Scientist: The target is a DUF6922 domain-containing protein from Bacteroidota.

Target sequence: MYFGDYKNFPDVTLNPKLLWEFNLSDFDYSEMRDVVVQRVIERGWPKDWYFILNKYGVEGVKLAIKNLAYLNDKDMIFVSHQFNIPITSMKCYEKKQSVNHTGTPKHFNE

Starting minibinder: MTEAEKKEAIRLLKKKFKAVKEIVAEMAASLEAMKGNADYEEEKRLLKKLFDDYKAGFDKRLAEIRAN

A model of the two together, with the target as the first chain:
């Protein structure tokens, strides 16, 4: 797992620009886990990845990833490989399959 | 593994590595826009570490597939 040394960096903070539209004084990181994880996947730098791994643990991050409604293809492939998550277990993959214009689901063989 | 199975495993592995290279390139591009920020040098070093770790894992997995 990449960023596997995250426990050596327990004091990193999240870049607040990832959450620019929220009032951080009353932001619940536990309730908003999936939002935070998605922002780090889409726009985060290495320290932001260390933050979510320390905050939520590996399993918390994996659960958030499975719940996301959307990721672009490269991000989907990256987190699937990084966390060894079957891409077919991710809601964002299933939703992309259902919106294909042919009306026929593509078989995903990856 | 059959030769056909090896070829498909290598194709999928290369596809995964291509995705990582694109992500690293995007992080690098956005990081250059923050040049002069106090965190720039540390983020740049950690980004290089990310790529180097991924490449080492890729090279190891490729060798394992070929030896099977």
């Amino acid at each position: 797992m990449y960023f596997g040394d995250y426990k050596n960096f327990p004091d990193v903070t999240l870049n607040p620009k990832l959450l620019w539209e929220f009032n951080l004084s009353d932001f619940d990181y536990s309730e908003m886990r999936d939002v935070v994880v998605q922002r780090v996947i889409e726009r985060g730098w290495p320290k932001d990845w260390y933050f979510i791994l320390n905050k939520y643990g590996v399993e918390g991050v994996k659960l958030a990833i499975k719940n996301l409604a959307y990721l672009n293809d490269k991000d989907m492939i990256f987190v699937s490989h990084q966390f060894n998550i079957p891409i077919t277990s991710m809601k964002c993959y299933e939703k992309k399959q259902s919106v294909n214009h042919t009306g026929t689901p593509k078989h995903f063989n990856e | 593994m059959t030769e056909a199975e090896k070829k498909e495993a290598i194709r999928l592995l290369k596809k995964k590595f291509k995705a990582v290279k694109e992500i690293v390139a995007e992080m690098a591009a956005s990081l250059e826009a923050m040049k002069g920020n106090a965190d720039y040098e540390e983020e740049k070093r950690l980004l290089k570490k990310l790529f180097d770790d991924y490449k080492a894992g890729f090279d190891k997995r490729l060798a394992e597939i070929r030896a099977n």

All structures and binding outcomes here are computed by a model rather than measured.

How does the first candidate, p.Asp53Val in the binder's second helix, fare?

Colleague: It scores far below the start, which remains the incumbent. Asp53 rests against the target's Tyr2, whereas the valine variant cannot be placed reliably. Valine removes the charge and is less suited to a helix, and either could matter.

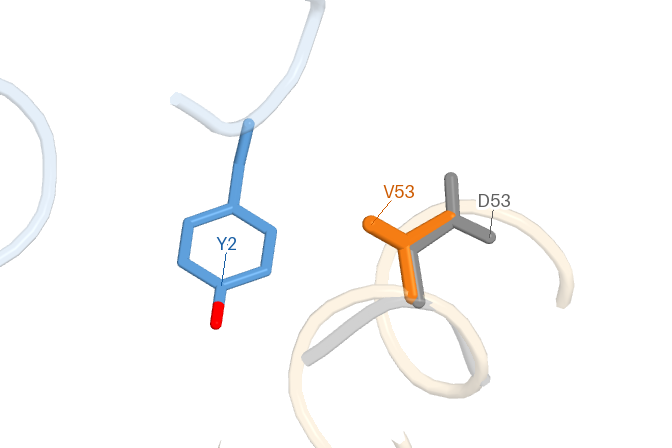
The p.Asp53Val swap is overlaid on the earlier pose near target Tyr2, with the old side chain gray, the new one orange and target residues blue. Throughout, dashed lines are the polar contacts of just the one model drawn; the text follows the consensus of the predictions, so the two can differ.

Scientist: What about p.Ser30Ile with p.Glu43Leu, one in each helix?

Colleague: That pair is far inferior by the score. In the incumbent, Ser30 hydrogen-bonds to target Trp45, while Glu43 lies against Trp45 and target Lys47 and hydrogen-bonds to the latter's backbone. Neither new side chain can make such bonds, which may explain why no dependable pose emerges.

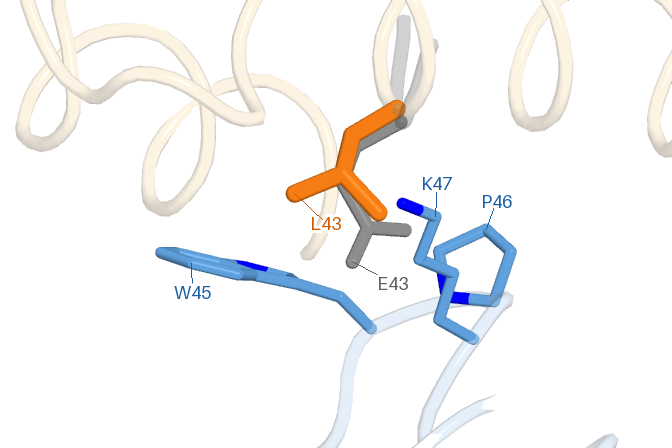
The p.Glu43Leu swap is overlaid on the earlier pose beside target Trp45, Pro46 and Lys47.

Scientist: And p.Leu46Ala, in the second helix?

Colleague: It scores far below the incumbent. Leu46 nestles against the target's Pro46 and Tyr50, and with alanine the binder's placement is uncertain. A methyl group is probably too small to cover that hydrophobic patch.

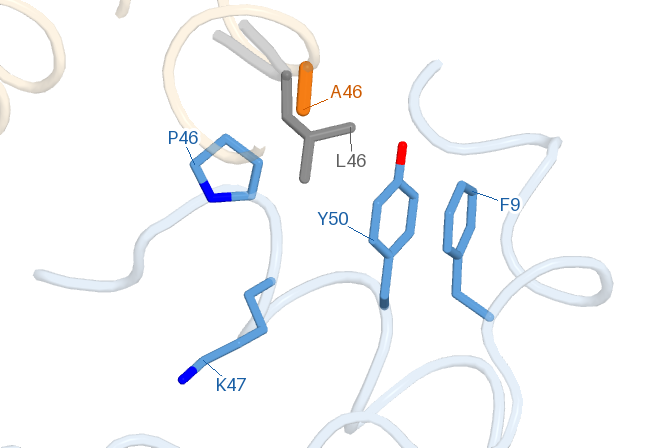
The p.Leu46Ala swap appears with target Phe9, Pro46, Lys47 and Tyr50.

Scientist: How does p.Ile23Lys in the first helix do alongside p.Leu46Met?

Colleague: It scores about level, so the incumbent stays. Lys23 keeps isoleucine's contacts with target Lys74 and Phe78, and adds a salt bridge to target Asp75 and hydrogen bonds to the backbone of target Ile41 and Glu42. Its positive charge near Lys74 may offset those gains. Met46 still covers the target's Pro46 and Tyr50 and also reaches its Lys47.

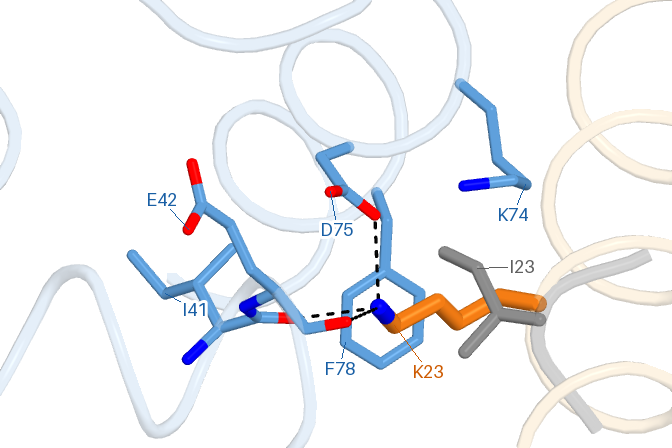
The p.Ile23Lys swap appears with target Ile41, Glu42, Lys74, Asp75 and Phe78.

Scientist: Suppose p.Leu46Met comes with p.Glu26Gly, also in the first helix?

Colleague: That candidate is inferior by the score. Glu26 forms a salt bridge with target Lys74, which glycine cannot do, and glycine may also loosen the helix. Since Met46 is tolerated in the previous pairing, suspicion falls on Gly26, though there is no trustworthy pose to inspect.

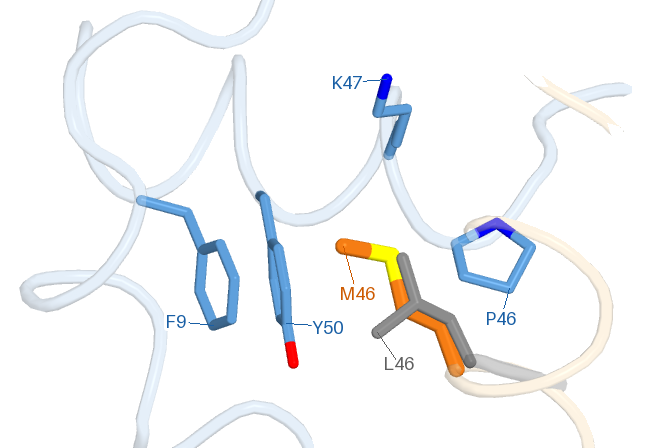
The p.Leu46Met swap is shown among target Phe9, Pro46, Lys47 and Tyr50.

Scientist: What happens with p.Ser30Phe and p.Leu46Lys?

Colleague: They score far below the incumbent, with no reliable placement. Phenylalanine cannot supply serine's hydrogen bond to target Trp45, and lysine brings a charge to the patch formed by target Pro46 and Tyr50. Either could be responsible.

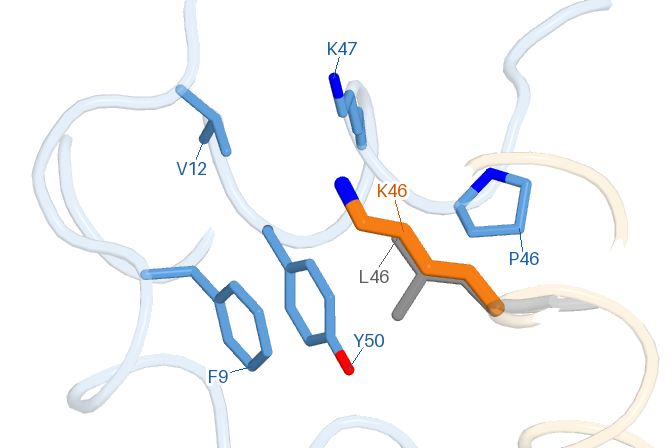
The p.Leu46Lys swap is overlaid on the earlier pose near target Phe9, Val12, Pro46, Lys47 and Tyr50.

Scientist: And p.Leu12Asn with p.Val20Met, both in the first helix?

Colleague: The score is essentially unchanged, and neither swap is kept. Position 12 has no consistent target contact with either residue. Met20 leans on target Phe78 as valine does, suggesting room for a longer nonpolar side chain.

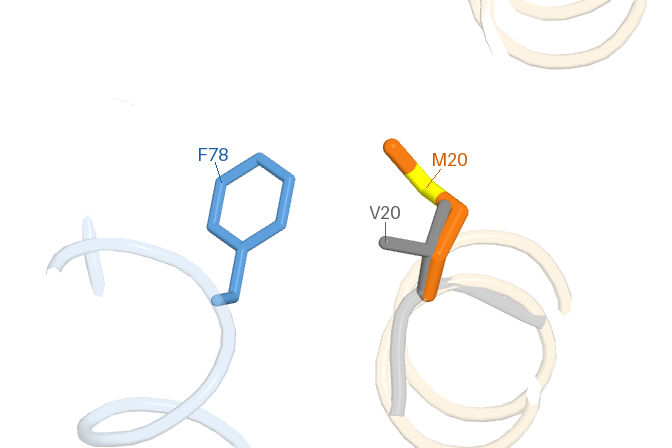
The p.Val20Met swap is shown beside target Phe78.

Scientist: How do p.Glu26Phe and p.Glu43Gln compare with the incumbent?

Colleague: They score below it. Phenylalanine gives up the salt bridge to target Lys74. Glutamine can still hydrogen-bond, but lacks glutamate's negative charge beside target Lys47. Lost charge pairing is a plausible cause, although the pose is too uncertain to confirm it.

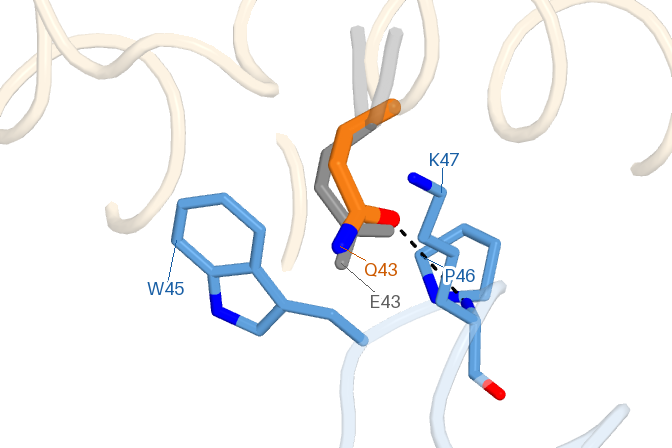
The p.Glu43Gln swap appears with target Trp45, Pro46 and Lys47.

Scientist: What about p.Leu31Trp, late in the first helix?

Colleague: It is inferior by the score. Both side chains touch target Trp45, but in the variant the binder's Ser30 no longer packs against that ring. The bulky tryptophan may disturb the local fit, though the contacts alone don't settle it.

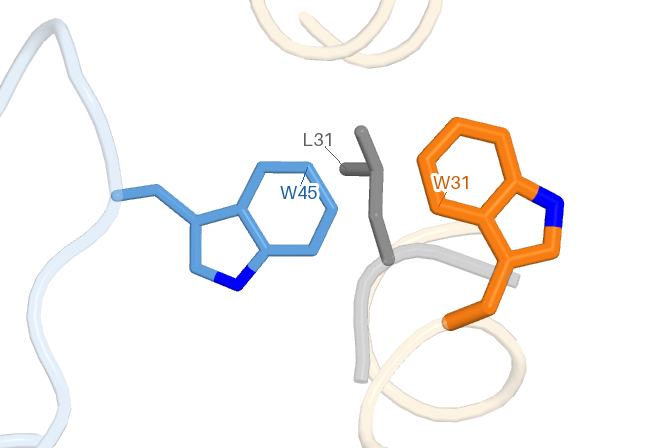
The p.Leu31Trp swap is shown beside target Trp45.

Scientist: And p.Leu12Ile on its own?

Colleague: It scores above the incumbent and takes its place. Neither leucine nor isoleucine holds a steady target contact here. Elsewhere, binder Met34 gains a contact with target Lys17, while binder Lys16 loses one with target Ile77. Those shifts don't clearly explain the gain.

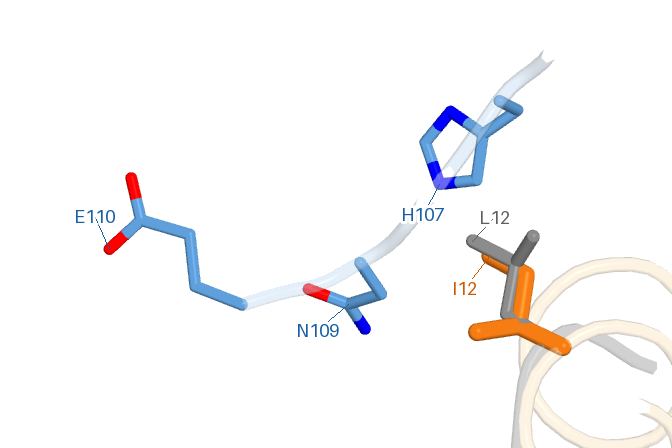
The p.Leu12Ile swap appears with target His107, Asn109 and Glu110.

Scientist: With Ile12 carried forward, what does p.Glu43Phe do?

Colleague: It scores far below the new incumbent, and its position on the target is unresolved. An aromatic ring cannot reproduce glutamate's hydrogen bond to the backbone of target Lys47. As with leucine, hydrophobic bulk seems a poor substitute.

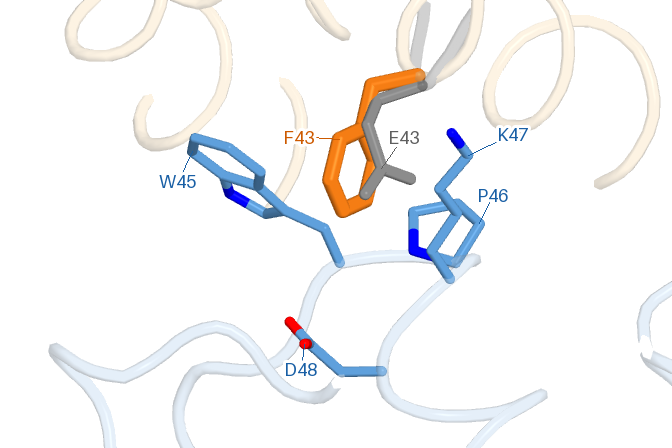
The p.Glu43Phe swap is overlaid on the earlier pose near target Trp45, Pro46, Lys47 and Asp48.

Scientist: What about p.Met27Arg in the first helix, together with p.Glu43Asn?

Colleague: By the score it is far inferior, and no dependable pose emerges. Met27 only grazes the target's Phe3, Gly44, Trp45, Pro46 and Trp49, so arginine would bring a charge into largely nonpolar surroundings. Asparagine is neutral and shorter than glutamate, and may miss the backbone of target Lys47. The two effects cannot be separated.

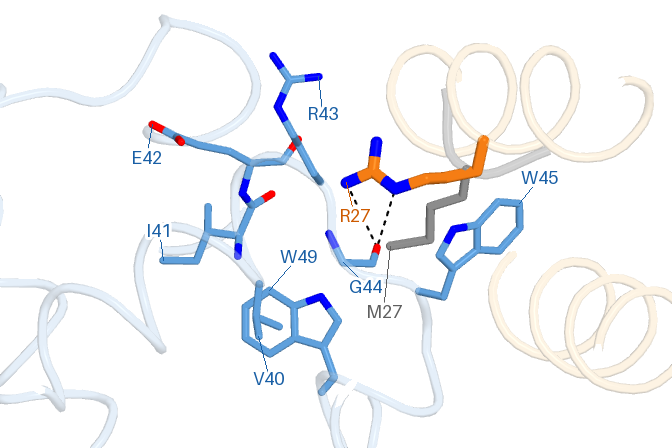
The p.Met27Arg swap appears with target Val40, Ile41, Glu42, Arg43, Gly44, Trp45 and Trp49.

Scientist: How does p.Leu31Ile fare with p.Tyr54Asn in the second helix?

Colleague: It scores far above the incumbent, and both swaps carry forward. Ile31 keeps leucine's contact with target Trp45. Tyr54 lies against target Tyr2 and His81, whereas Asn54 keeps Tyr2 and hydrogen-bonds to target Gln82. Nearby, binder Lys49 and Asp53 gain packing against target Asp5 and Tyr2 respectively, while binder Leu50 loses Tyr2 and binder Met34 loses target Lys17. The new hydrogen bond may help, but neither swap is tested alone.

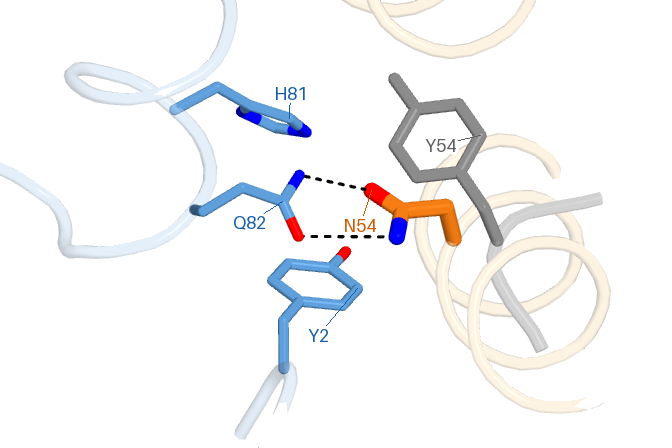
The p.Tyr54Asn swap is shown among target Tyr2, His81 and Gln82.

Scientist: And p.Ile23Thr with p.Met34Glu, in the loop between the helices?

Colleague: This candidate is superior by the score and becomes the incumbent. The smaller Thr23 stays on target Phe78 but leaves target Lys74. Binder Ala19 now reaches that Phe78, and binder Glu22 that Lys74. Glu34 rests on target Trp45 as methionine does. Repacking may account for the gain, even though binder Ser30 loses its packing against Trp45 and binder Glu26 nears the like charge of target Asp75. Neither swap can be credited alone.

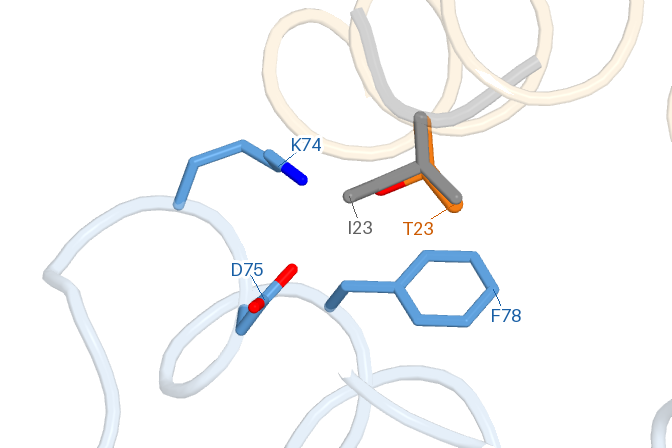
The p.Ile23Thr swap appears with target Lys74, Asp75 and Phe78.

Scientist: What comes of p.Thr23Gly with p.Met27Leu?

Colleague: The pair scores far below the incumbent. There, Thr23 sits against target Phe78, and Met27 has settled onto target Pro46. Both contacts disappear: Gly23 merely brushes target Lys74, and Leu27 skims target Arg43, Gly44 and Trp45. Binder Ala19 also loses Phe78, so the middle of the first helix probably fits less snugly.

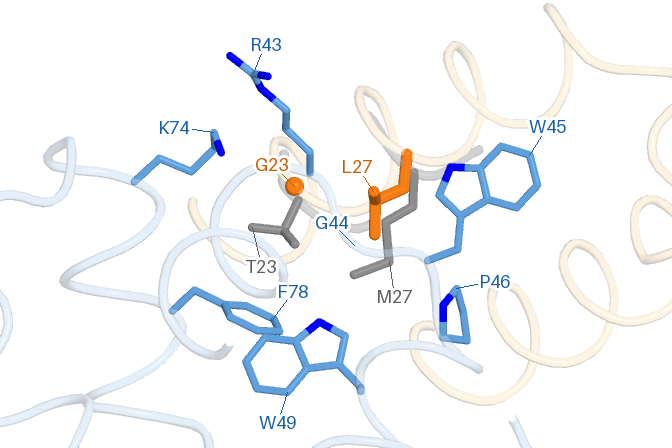
The p.Met27Leu and p.Thr23Gly swaps appear with target Arg43, Gly44, Trp45, Pro46, Trp49, Lys74 and Phe78.

Scientist: How about p.Lys16Arg, in the first helix?

Colleague: It roughly ties the incumbent and is not kept. Arginine, also long and positive, lies against target His81 as lysine does. Binder Ser30 regains its packing against target Trp45, while binder Ile12 loses a contact that the incumbent makes with target Asn109.

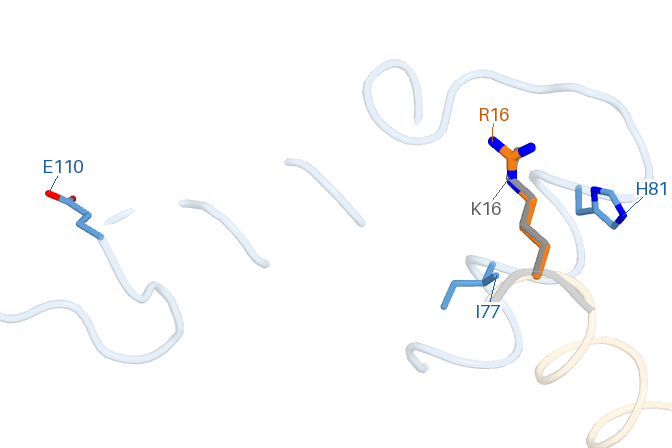
The p.Lys16Arg swap is shown near target Ile77, His81 and Glu110.

Scientist: And p.Glu34His with p.Asn37His, both in the loop?

Colleague: They score about level, leaving the incumbent in place. Both positions touch target Trp45 before and after, and binder Ser30 and Ile12 shift as in the previous candidate. The loop seems to accept varied side chains against that ring.

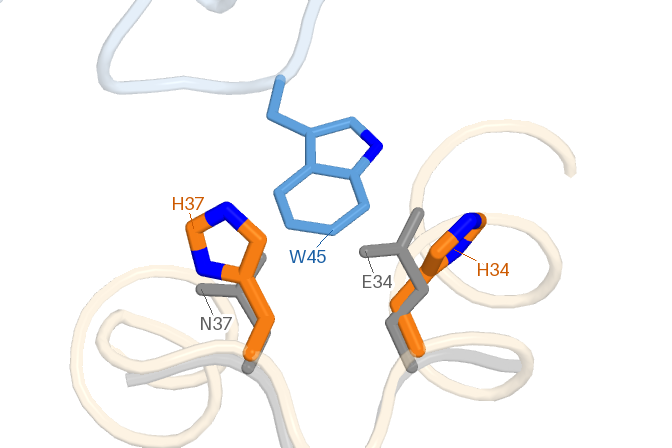
The p.Glu34His and p.Asn37His swaps are shown beside target Trp45.

Scientist: Which design is best overall?

Colleague: The one carrying p.Leu12Ile, p.Ile23Thr, p.Leu31Ile, p.Met34Glu and p.Tyr54Asn. It scores far above the start, and its interface is predicted with confidence.

Its sequence is: MTEAEKKEAIRILKKKFKAVKETVAEMAASIEAEKGNADYEEEKRLLKKLFDDNKAGFDKRLAEIRAN

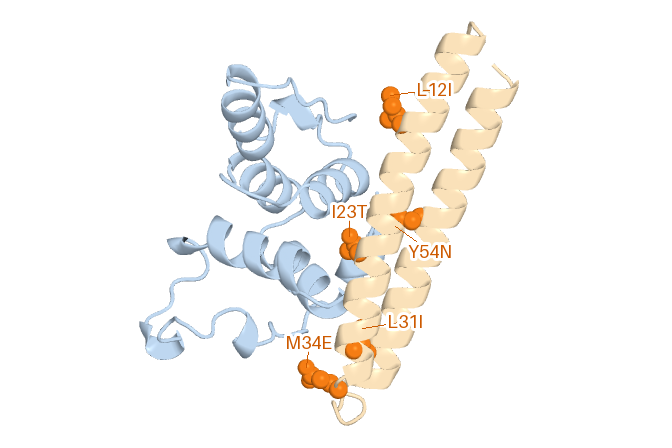
The whole final complex shows the target in pale blue and the binder in pale orange, with side chains that differ from the start as orange spheres.

Scientist: What does this target want from a binder?

Colleague: The predictions favor a close fit around the target's Trp45, Pro46 and Lys47. On the binder, that means Ser30 hydrogen-bonding to the tryptophan with Ile31 beside it, Met27 and Leu47 against the proline, and acidic Asp39 and Glu42 pairing with the lysine. Binder Glu43 appears especially important, as every candidate replacing it scores lower. Position 46 suits a sizeable nonpolar side chain, leucine or possibly methionine.

Along the target's Lys74, Ile77 and Phe78, they favor compact side chains such as binder Ala19 and Thr23, a nonpolar residue at 20, and Glu26 for the salt bridge. Near target Tyr2 they favor binder Asp53 and, at least together with Ile31, an Asn54 that reaches target Gln82. Isoleucine is preferred at binder position 12 for unclear reasons, while 16, 34 and 37 tolerate some variety.

They disfavor valine at binder position 53, alanine at 46, phenylalanine at 43 and tryptophan at 31. On evidence from paired swaps only, they also argue against glycine at 23 or 26, phenylalanine at 26, arginine or leucine at 27, bulky hydrophobic residues at 30, and lysine at 46.